# A minibinder against a hookworm SCP domain protein

We start from a minibinder of 68 residues that lays a sheet of β-strands across a surface made mostly of loops. That surface belongs to our target, an SCP domain-containing protein from Ancylostoma ceylanicum.

Target sequence: MLNSCQHKCFAGSELALGKIQNGKSGYKCPTATNMYKMEYDCDLENSALAYAKQCSLVASAEGTRPGEGENVYKGALVADPEAGVEAAVKSWWGQISQNGLNGQMKFVEFLKDKPDAPTAFTQMAWAKSVKLGCAVVDCNTNTFTVCRYKAAGNIVGEFIYLKGNVCDACQGTCITAEGLCPTP

Starting binder: MEIEIELSFIDDGDEIELLILIDIQDNGSRSFSFYIYNKTKKIYQDLKIFIDSEGNVFIEYHYYDLNQ

In silico complex, binder last:
């Protein structure tokens, strides 16, 4: 279990600033108008923990978590929960380097439920997911990491984020150095 | 520029769904994404062509056979 609801959260800044490679190419993901700084949420952490403790080692059914997105990671057994989260985040974020997204950043039906699609990356990058909470559990054979997000991302037909000039669609003052809208 | 790509898993008479997404960035970078569902063979294909600001061409291809 993580000891703080407010610990280290988010990687959206480099994506919003156009620094993330799309696929294996030199082509970059477009800059984002509406990438928010995510806030860590203790209720989502408790939701993630309740599921993680079941040690299913697989994603939960969407209907069991209405309004919440989810990423899960079945990792090698590690003693340090922070190392467990770090491995999970590296795996999820790294999906974009193995299989790129369409340049419009649109979550098309073709992506859903495909084994190689970068859908953990898209949930992490989902602009409207402004809160997350994570749990790391020792499941004997594996360390199981679960992060839950609100609002839920990966909605077919919606954009992962809106491409365009950094912060153009912020509701508040742009955190210019990070390229992020402040948490609403 | 001319790019020639031959796609397998499409025969005459197959029922195909195709989605093409095109993006052009201010620096001249371009992407062409072709999502192809062969309903007859139950095969999804994901073809992406990236052209960077220097004109270098990169091609990514993935397929998913729903019968497996």
């Amino acid at each position: 279990m993580l000891n703080s609801c407010q610990h280290k959260c988010f990687a959206g800044s480099e994506l919003a600033l156009g620094k993330i490679q799309n696929g294996k190419s030199g082509y970059k993901c477009p800059t984002a108008t509406n990438m928010y700084k995510m806030e860590y949420d203790c209720d989502l952490e408790n939701s993630a923990l309740a599921y993680a403790k079941q040690c299913s080692l697989v994603a939960s059914a969407e209907g069991t978590r209405p309004g919440e997105g989810e990423n899960v990671y079945k990792g090698a057994l590690v003693a340090d929960p922070e190392a467990g989260v770090e491995a999970a985040v590296k795996s999820w974020w790294g999906q974009i380097s193995q299989n790129g997204l369409n340049g419009q950043m649109k979550f098309v039906e073709f992506l859903k439920d495909k084994p190689d699609a970068p859908t953990a990356f898209t949930q992490m990058a989902w602009a409207k997911s402004v809160k997350l909470g994570c749990a790391v559990v020792d499941c004997n054979t594996n360390t199981f990491t679960v992060c839950r997000y609100k609002a839920a991302g990966n909605i077919v037909g919606e954009f992962i984020y809106l491409k365009g000039n950094v912060c153009d669609a912020c509701q508040g003052t742009c955190i210019t150095a990070e390229g992020l809208c402040p948490t609403p | 520029m001319e790019i020639e790509i031959e796609l397998s898993f499409i025969d005459d008479g197959d029922e195909i769904e195709l989605l093409i997404l095109i993006d052009i960035q201010d620096n001249g970078s371009r992407s062409f994404s072709f999502y192809i569902y062969n309903k007859t063979k139950k095969i999804y294909q994901d073809l992406k062509i990236f052209i960077d600001s220097e004109g270098n061409v990169f091609i990514e291809y993935h397929y998913y056979d729903l019968n497996q």

The structures and the effect of every substitution are inferred from computer predictions, not measured.

The binder's second strand makes a backbone hydrogen bond to target Gln104. Its third strand sets tyrosines against target Asn102, Val108 and Phe110. The fourth and fifth meet the target loops around Ser25 and Gly100. We compare each mutant with the incumbent, meaning the best design so far.

## K48N

Replacing Lys48 on the binder's fourth strand with asparagine is predicted to stabilize the complex greatly. The lysine lies against target Gly100 and Leu101 and hydrogen-bonds to the glycine's backbone, whereas the asparagine only grazes that loop. Elsewhere, binder Glu2 gains contacts with target Gln104 and Phe159 and a salt bridge to Lys163, while some contacts with target Tyr27 and Gly103 go.

Perhaps the shorter side chain lets the sheet settle differently. This mutant becomes the incumbent.

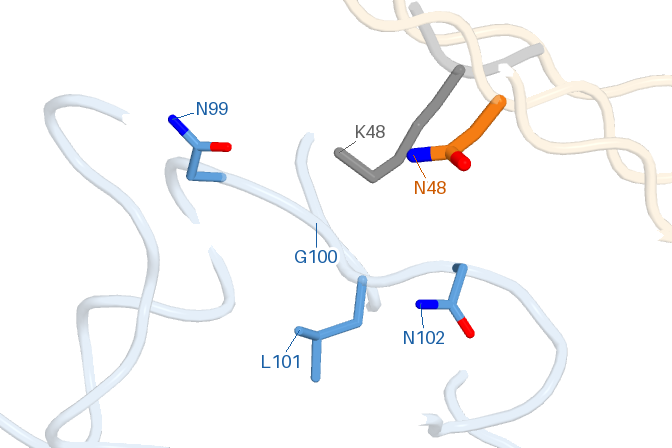
K48N, with the old side chain in gray, the new one in orange, and target Asn99, Gly100, Leu101 and Asn102 in blue. Only one of the repeated predictions is pictured each time, with dashes for its possible hydrogen bonds; the description keeps to bonds found in a majority of the models.

## E17K/I59T

With E17K on the second strand and I59T on the fifth, the modelled interaction gets stronger. Binder Glu17 hardly reaches target Phe110, but lysine rests against that ring and forms a salt bridge with target Glu109. Binder position 59 stays marginal, and binder Asn48 gains a hydrogen bond to the backbone of target Leu101.

The new charge pair is a plausible cause, though neither substitution is tested alone. We carry both forward.

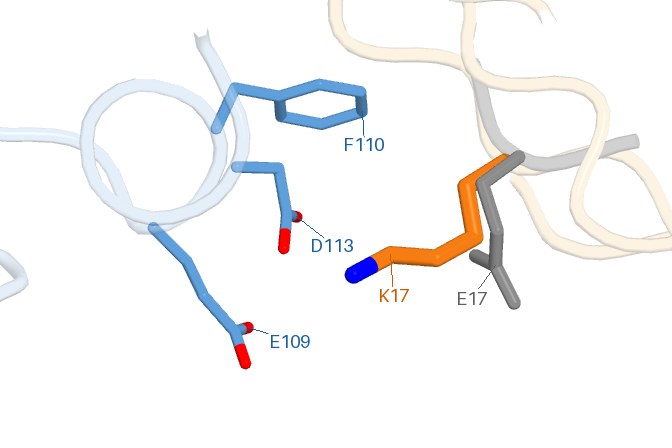
E17K beside target Glu109, Phe110 and Asp113.

## F58D

On the fifth strand, F58D is predicted to impair binding. The phenylalanine covers target Ser25, Gly26 and Tyr27. Aspartate still touches the serine and tyrosine and hydrogen-bonds to the glycine's backbone, while binder Asp52 and Asn56 gain bonds to target Tyr27.

These bonds apparently cannot repay the loss of a broad ring, or the cost of drawing a charge out of water. We keep Phe58.

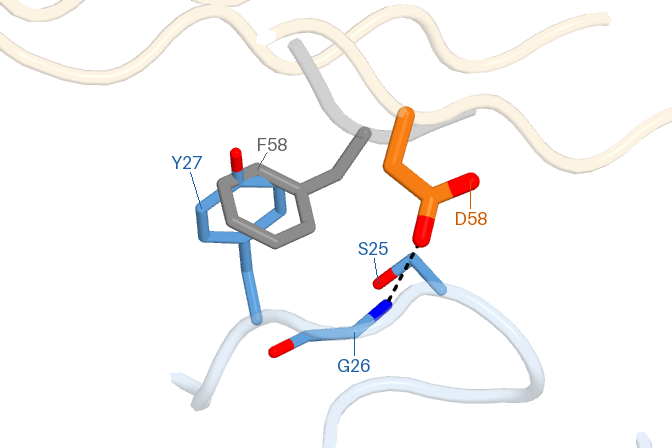
F58D with target Ser25, Gly26 and Tyr27.

## Y44Q

Glutamine in place of the binder's fourth-strand Tyr44 is predicted to be harmless, with no real gain. The tyrosine leans on target Phe110 and Lys114. Glutamine gives up the lysine, stays with the phenylalanine and adds a hydrogen bond to its backbone. This looks like an even trade, and the incumbent stays.

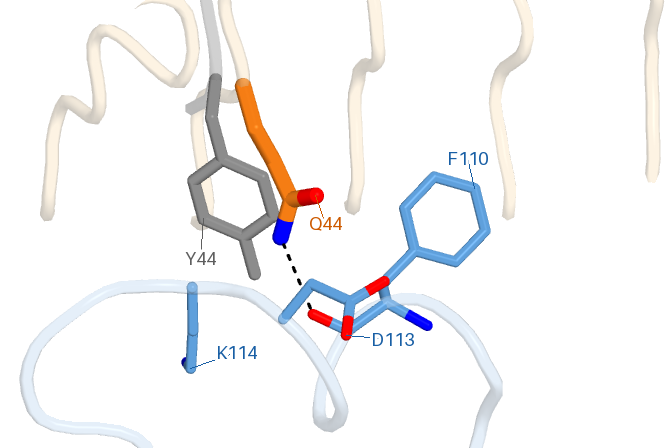
Y44Q near target Phe110, Asp113 and Lys114.

## F50K

F50K, also on the fourth strand, is predicted to destabilize the complex severely. The original ring sits against target Ser25 and Tyr27. Lysine keeps the tyrosine contact and bonds to the backbone of target Leu101, but binder Asn48 loses its own bond there, and binder Glu60 loses packing against target Lys24 and Ser25.

A flexible, charged chain probably fills this space poorly and disturbs its neighbours. We discard it.

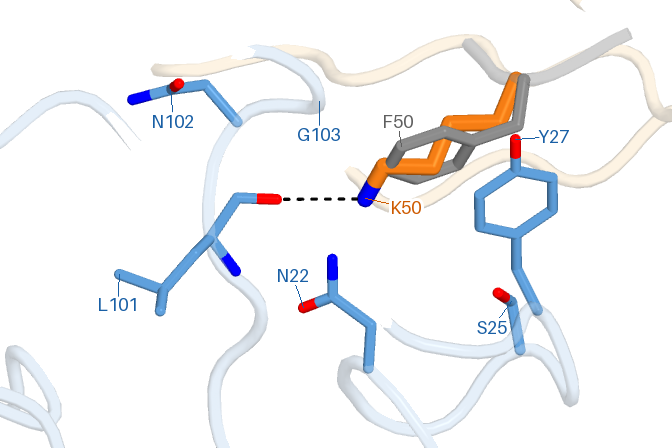
F50K among target residues including Ser25, Tyr27 and Leu101.

## E2W/L21H

The mutant combining E2W on the first strand with L21H on the second is far inferior by the score. Tryptophan retains contact with target Gln104 and Phe159 but cannot make the salt bridge to Lys163. Histidine stays beside target Gln104 and exchanges Asn102 for Lys106.

The backbone hydrogen bonds from binder Ile3 and Ile22 to target Gln104 also vanish. Those losses may matter, but we cannot divide the blame between the substitutions. Neither is kept.

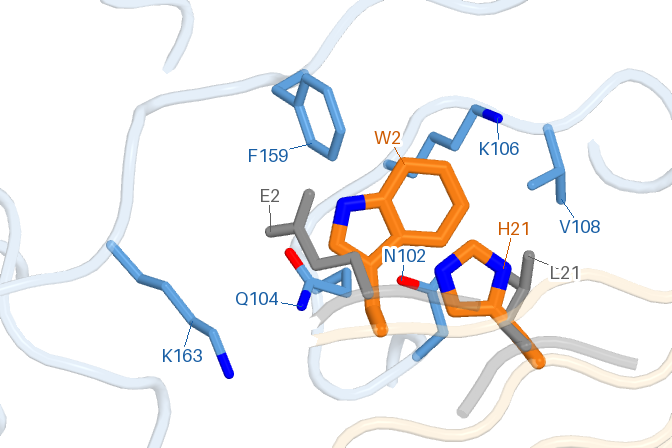
E2W/L21H with target Asn102, Gln104, Lys106, Phe159 and Lys163.

## E60R

When the binder's fifth-strand Glu60 becomes arginine, the modelled interaction gets much weaker. Glutamate nestles along target Gly23, Lys24 and Ser25 and hydrogen-bonds to the backbone at Lys24 and Gly100, joining two loops. Arginine bonds instead to the backbone of target Asn22 and Leu101, and binder Asn48 loses its bond to that leucine.

A carboxylate accepts hydrogen bonds, whereas arginine's longer side chain donates them, so the site seems to suit a compact acceptor. Glu60 stays.

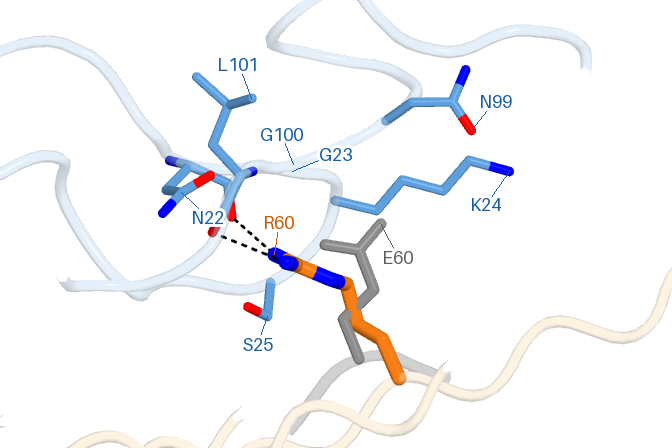
E60R with target Asn22 through Ser25 and Asn99 through Leu101.

## Y35V

Y35V, on the third strand, is predicted to be harmful. Tyrosine spans target Asn102, Val108 and Phe110, and hydrogen-bonds to the asparagine. Valine reaches only the phenylalanine. Although valine generally suits a β-strand, it is probably too short to cover this patch, and we retain the tyrosine.

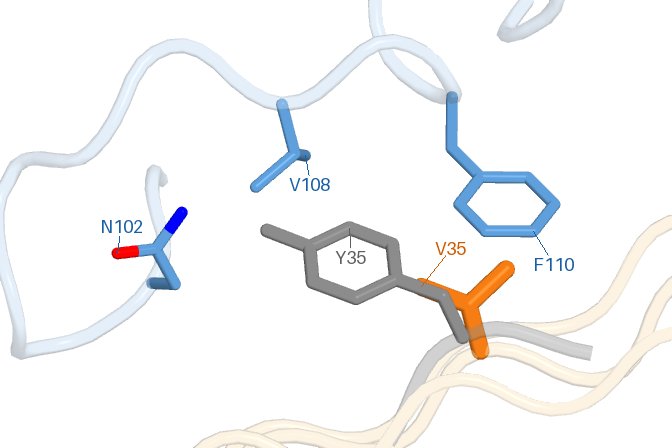
Y35V facing target Asn102, Val108 and Phe110.

## L19M

L19M on the second strand leaves predicted binding essentially unchanged. Leucine and methionine both touch target Val108 and Phe110, suggesting that either hydrophobic chain serves. Binder Lys17 picks up a salt bridge to target Asp113 without evident benefit, and the incumbent keeps its leucine.

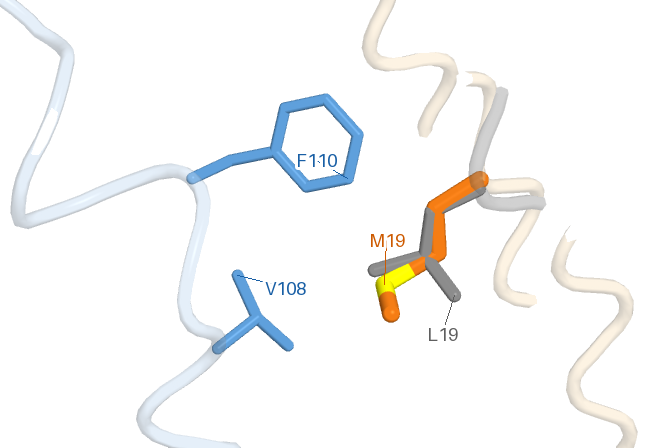
L19M next to target Val108 and Phe110.

## L21A/E60Y

Together, L21A and E60Y are predicted to impair binding badly. In the incumbent, binder Leu21 touches target Asn102 and Gln104, and binder Glu60 links the loops carrying target Lys24 and Gly100. The mutant cannot be placed reliably on the target, so we have no new contacts to explain the result. Lost packing and the missing carboxylate are both candidates. We drop the pair.

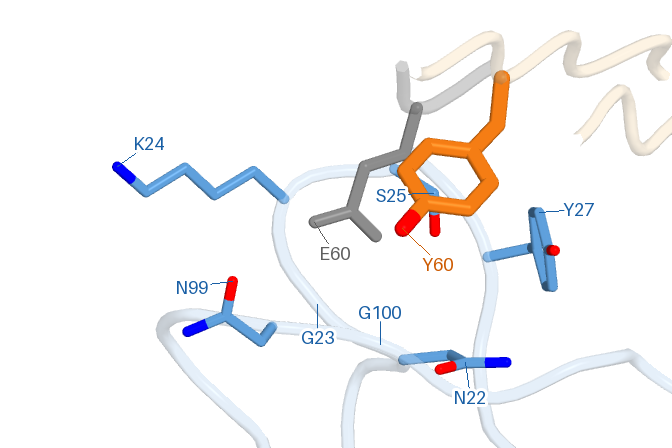
E60Y with target residues including Lys24, Ser25 and Gly100.

## F50L

Leucine at binder position 50 is inferior by the score. It still touches target Tyr27 but misses Ser25, and the binder's first strand loses contacts with target Gln104 and Phe159.

The penalty is smaller than with lysine. I infer that hydrophobicity helps here and that the ring's size or flatness adds something more. Phe50 remains.

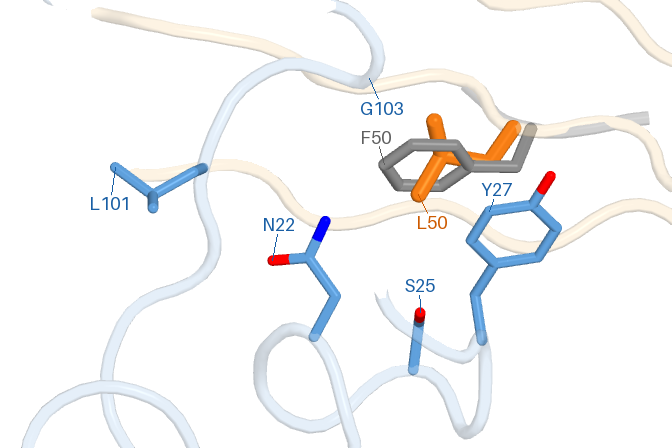
F50L near target Ser25, Tyr27 and Leu101.

## E2F/E60W

The double substitution E2F/E60W is predicted to destabilize the complex greatly. Phenylalanine touches target Gln104, Lys106 and Phe159 but forfeits the salt bridge to Lys163. Tryptophan lies against target Ser25 and Tyr27 and bonds to the Leu101 backbone, giving up glutamate's bonds to Lys24 and Gly100.

Target Gln104 also switches hydrogen-bond partners, from binder Ile3 and Ile22 to binder Ser31 and Ser33, which suggests a shifted sheet. Either substitution could be responsible, and we keep neither.

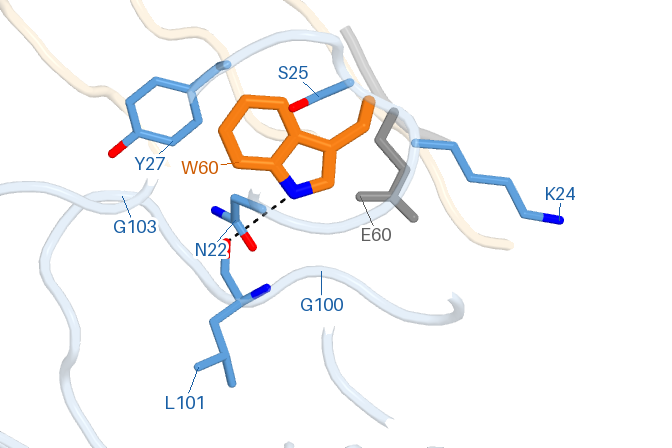
E60W among target Lys24, Ser25, Tyr27, Gly100 and Leu101.

## E2Q/S33I/Y44V

With E2Q/S33I/Y44V, the modelled interaction becomes far weaker. Glutamine still touches target Gln104 and Lys163, but has no charge for a salt bridge and loses Phe159. Valine scarcely reaches target Phe110.

Isoleucine, on the third strand, touches target Asn102 as serine does, yet binder Tyr35 loses its hold on that asparagine. Crowding by the branched chain is one possibility, though the effects cannot be separated. The incumbent stands.

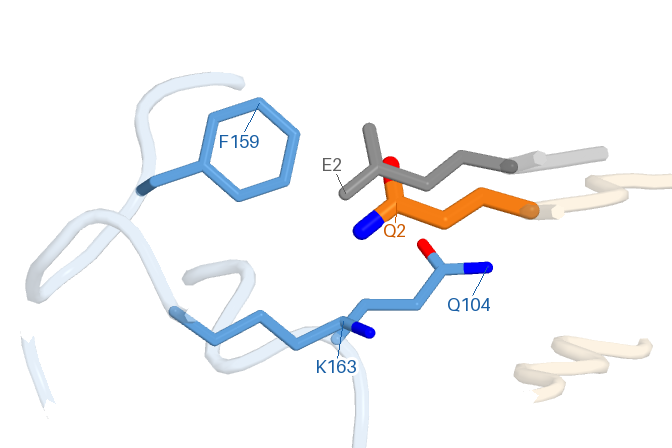
E2Q beside target Gln104, Phe159 and Lys163.

## D11L/S29K/Y37L

The combination D11L/S29K/Y37L is predicted to improve binding. Binder position 11, on the first strand, has no lasting target contact before or after. On the third strand, position 29 still only brushes target Tyr27, and Leu37 takes over the tyrosine's contact with target Phe110.

Further away, binder His62 gains a hydrogen bond to target Lys114, and binder Tyr64 gains one to the backbone of target Pro115. Each bond also appears in inferior mutants, so the contacts do not really explain the gain. All three substitutions enter the incumbent.

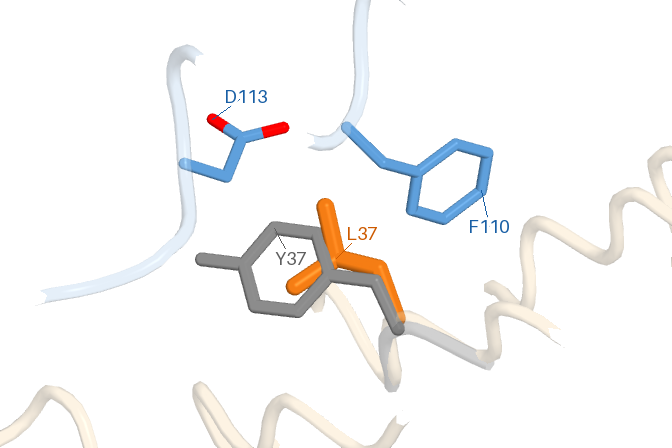
Y37L with target Phe110 and Asp113.

## Y35T/N48A

Pairing Y35T with N48A is predicted to be harmful. Threonine, like valine earlier, touches target Phe110 but loses Asn102 and Val108. Alanine cannot make the asparagine's side-chain bond to the backbone of target Leu101. Both shorter residues give up contacts, so both may contribute, and we adopt neither.

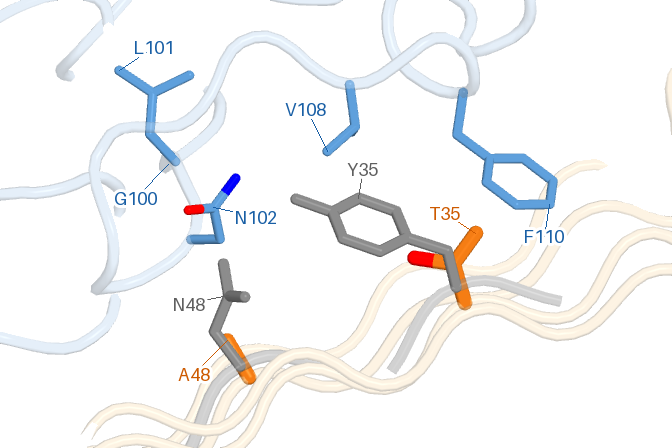
Y35T/N48A with target Gly100, Leu101, Asn102, Val108 and Phe110.

## E4N/Y44R/F58W

By the score, E4N/Y44R/F58W is level with the incumbent. On the first strand, asparagine trades a salt bridge with target Lys106 for a hydrogen bond to Gln104. Arginine keeps contact with target Phe110 and Lys114 and bonds to the former's backbone. Tryptophan covers target Gly26 and Tyr27 and adds Ser25.

Binder Ile3 loses its bond to target Gln104, and binder Tyr35 loses contact with target Asn102, so those interactions seem dispensable or compensated here. The incumbent is unchanged.

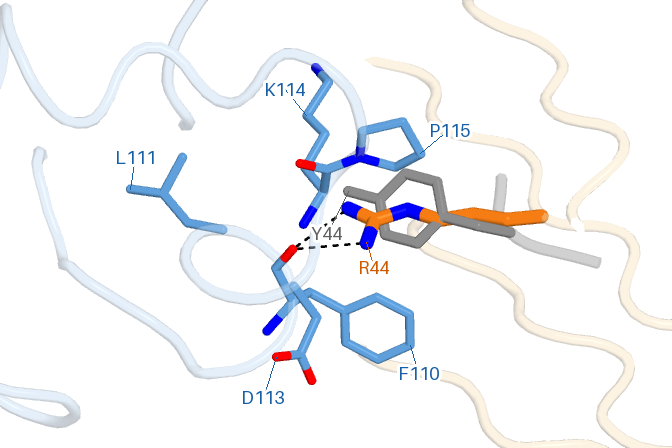
Y44R near target Phe110, Asp113 and Lys114.

## What this target wants from a binder

The best design overall carries D11L/E17K/S29K/Y37L/K48N/I59T, and its modelled interaction is far stronger than that of the starting design.

Final binder: MEIEIELSFILDGDEIKLLILIDIQDNGKRSFSFYILNKTKKIYQDLNIFIDSEGNVFTEYHYYDLNQ

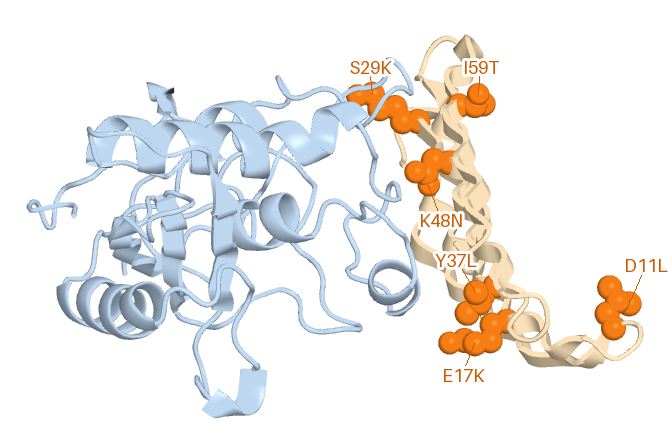
The final complex, with the target in pale blue, the binder in pale orange and the side chains that differ from the start as orange spheres.

The predictions favor a sheet that makes backbone hydrogen bonds to target Gln104 and reaches the neighbouring loops with well-fitted side chains. Single substitutions give the clearest evidence. They favor binder Glu60 for bonding to the target backbone, aromatic rings at binder positions 50 and 58 against target Tyr27, and binder Tyr35 across target Val108 and Phe110. At binder position 48, they strongly prefer asparagine to lysine.

Combined substitutions give less certain support for binder Leu21 and for complementary charges, with binder Glu2 facing target Lys163 and binder Lys17 facing target Glu109. There is more freedom around target Phe110, where the binder accepts methionine at 19, glutamine at 44 and, alongside other changes, leucine at 37.

The predictions argue against putting a bulky or positive residue at binder position 60, trading the rings at 50 and 58 for charged chains, or shortening the side chain at 35. At positions 50, 58 and 60, even a new hydrogen bond does not make up for what such replacements lose.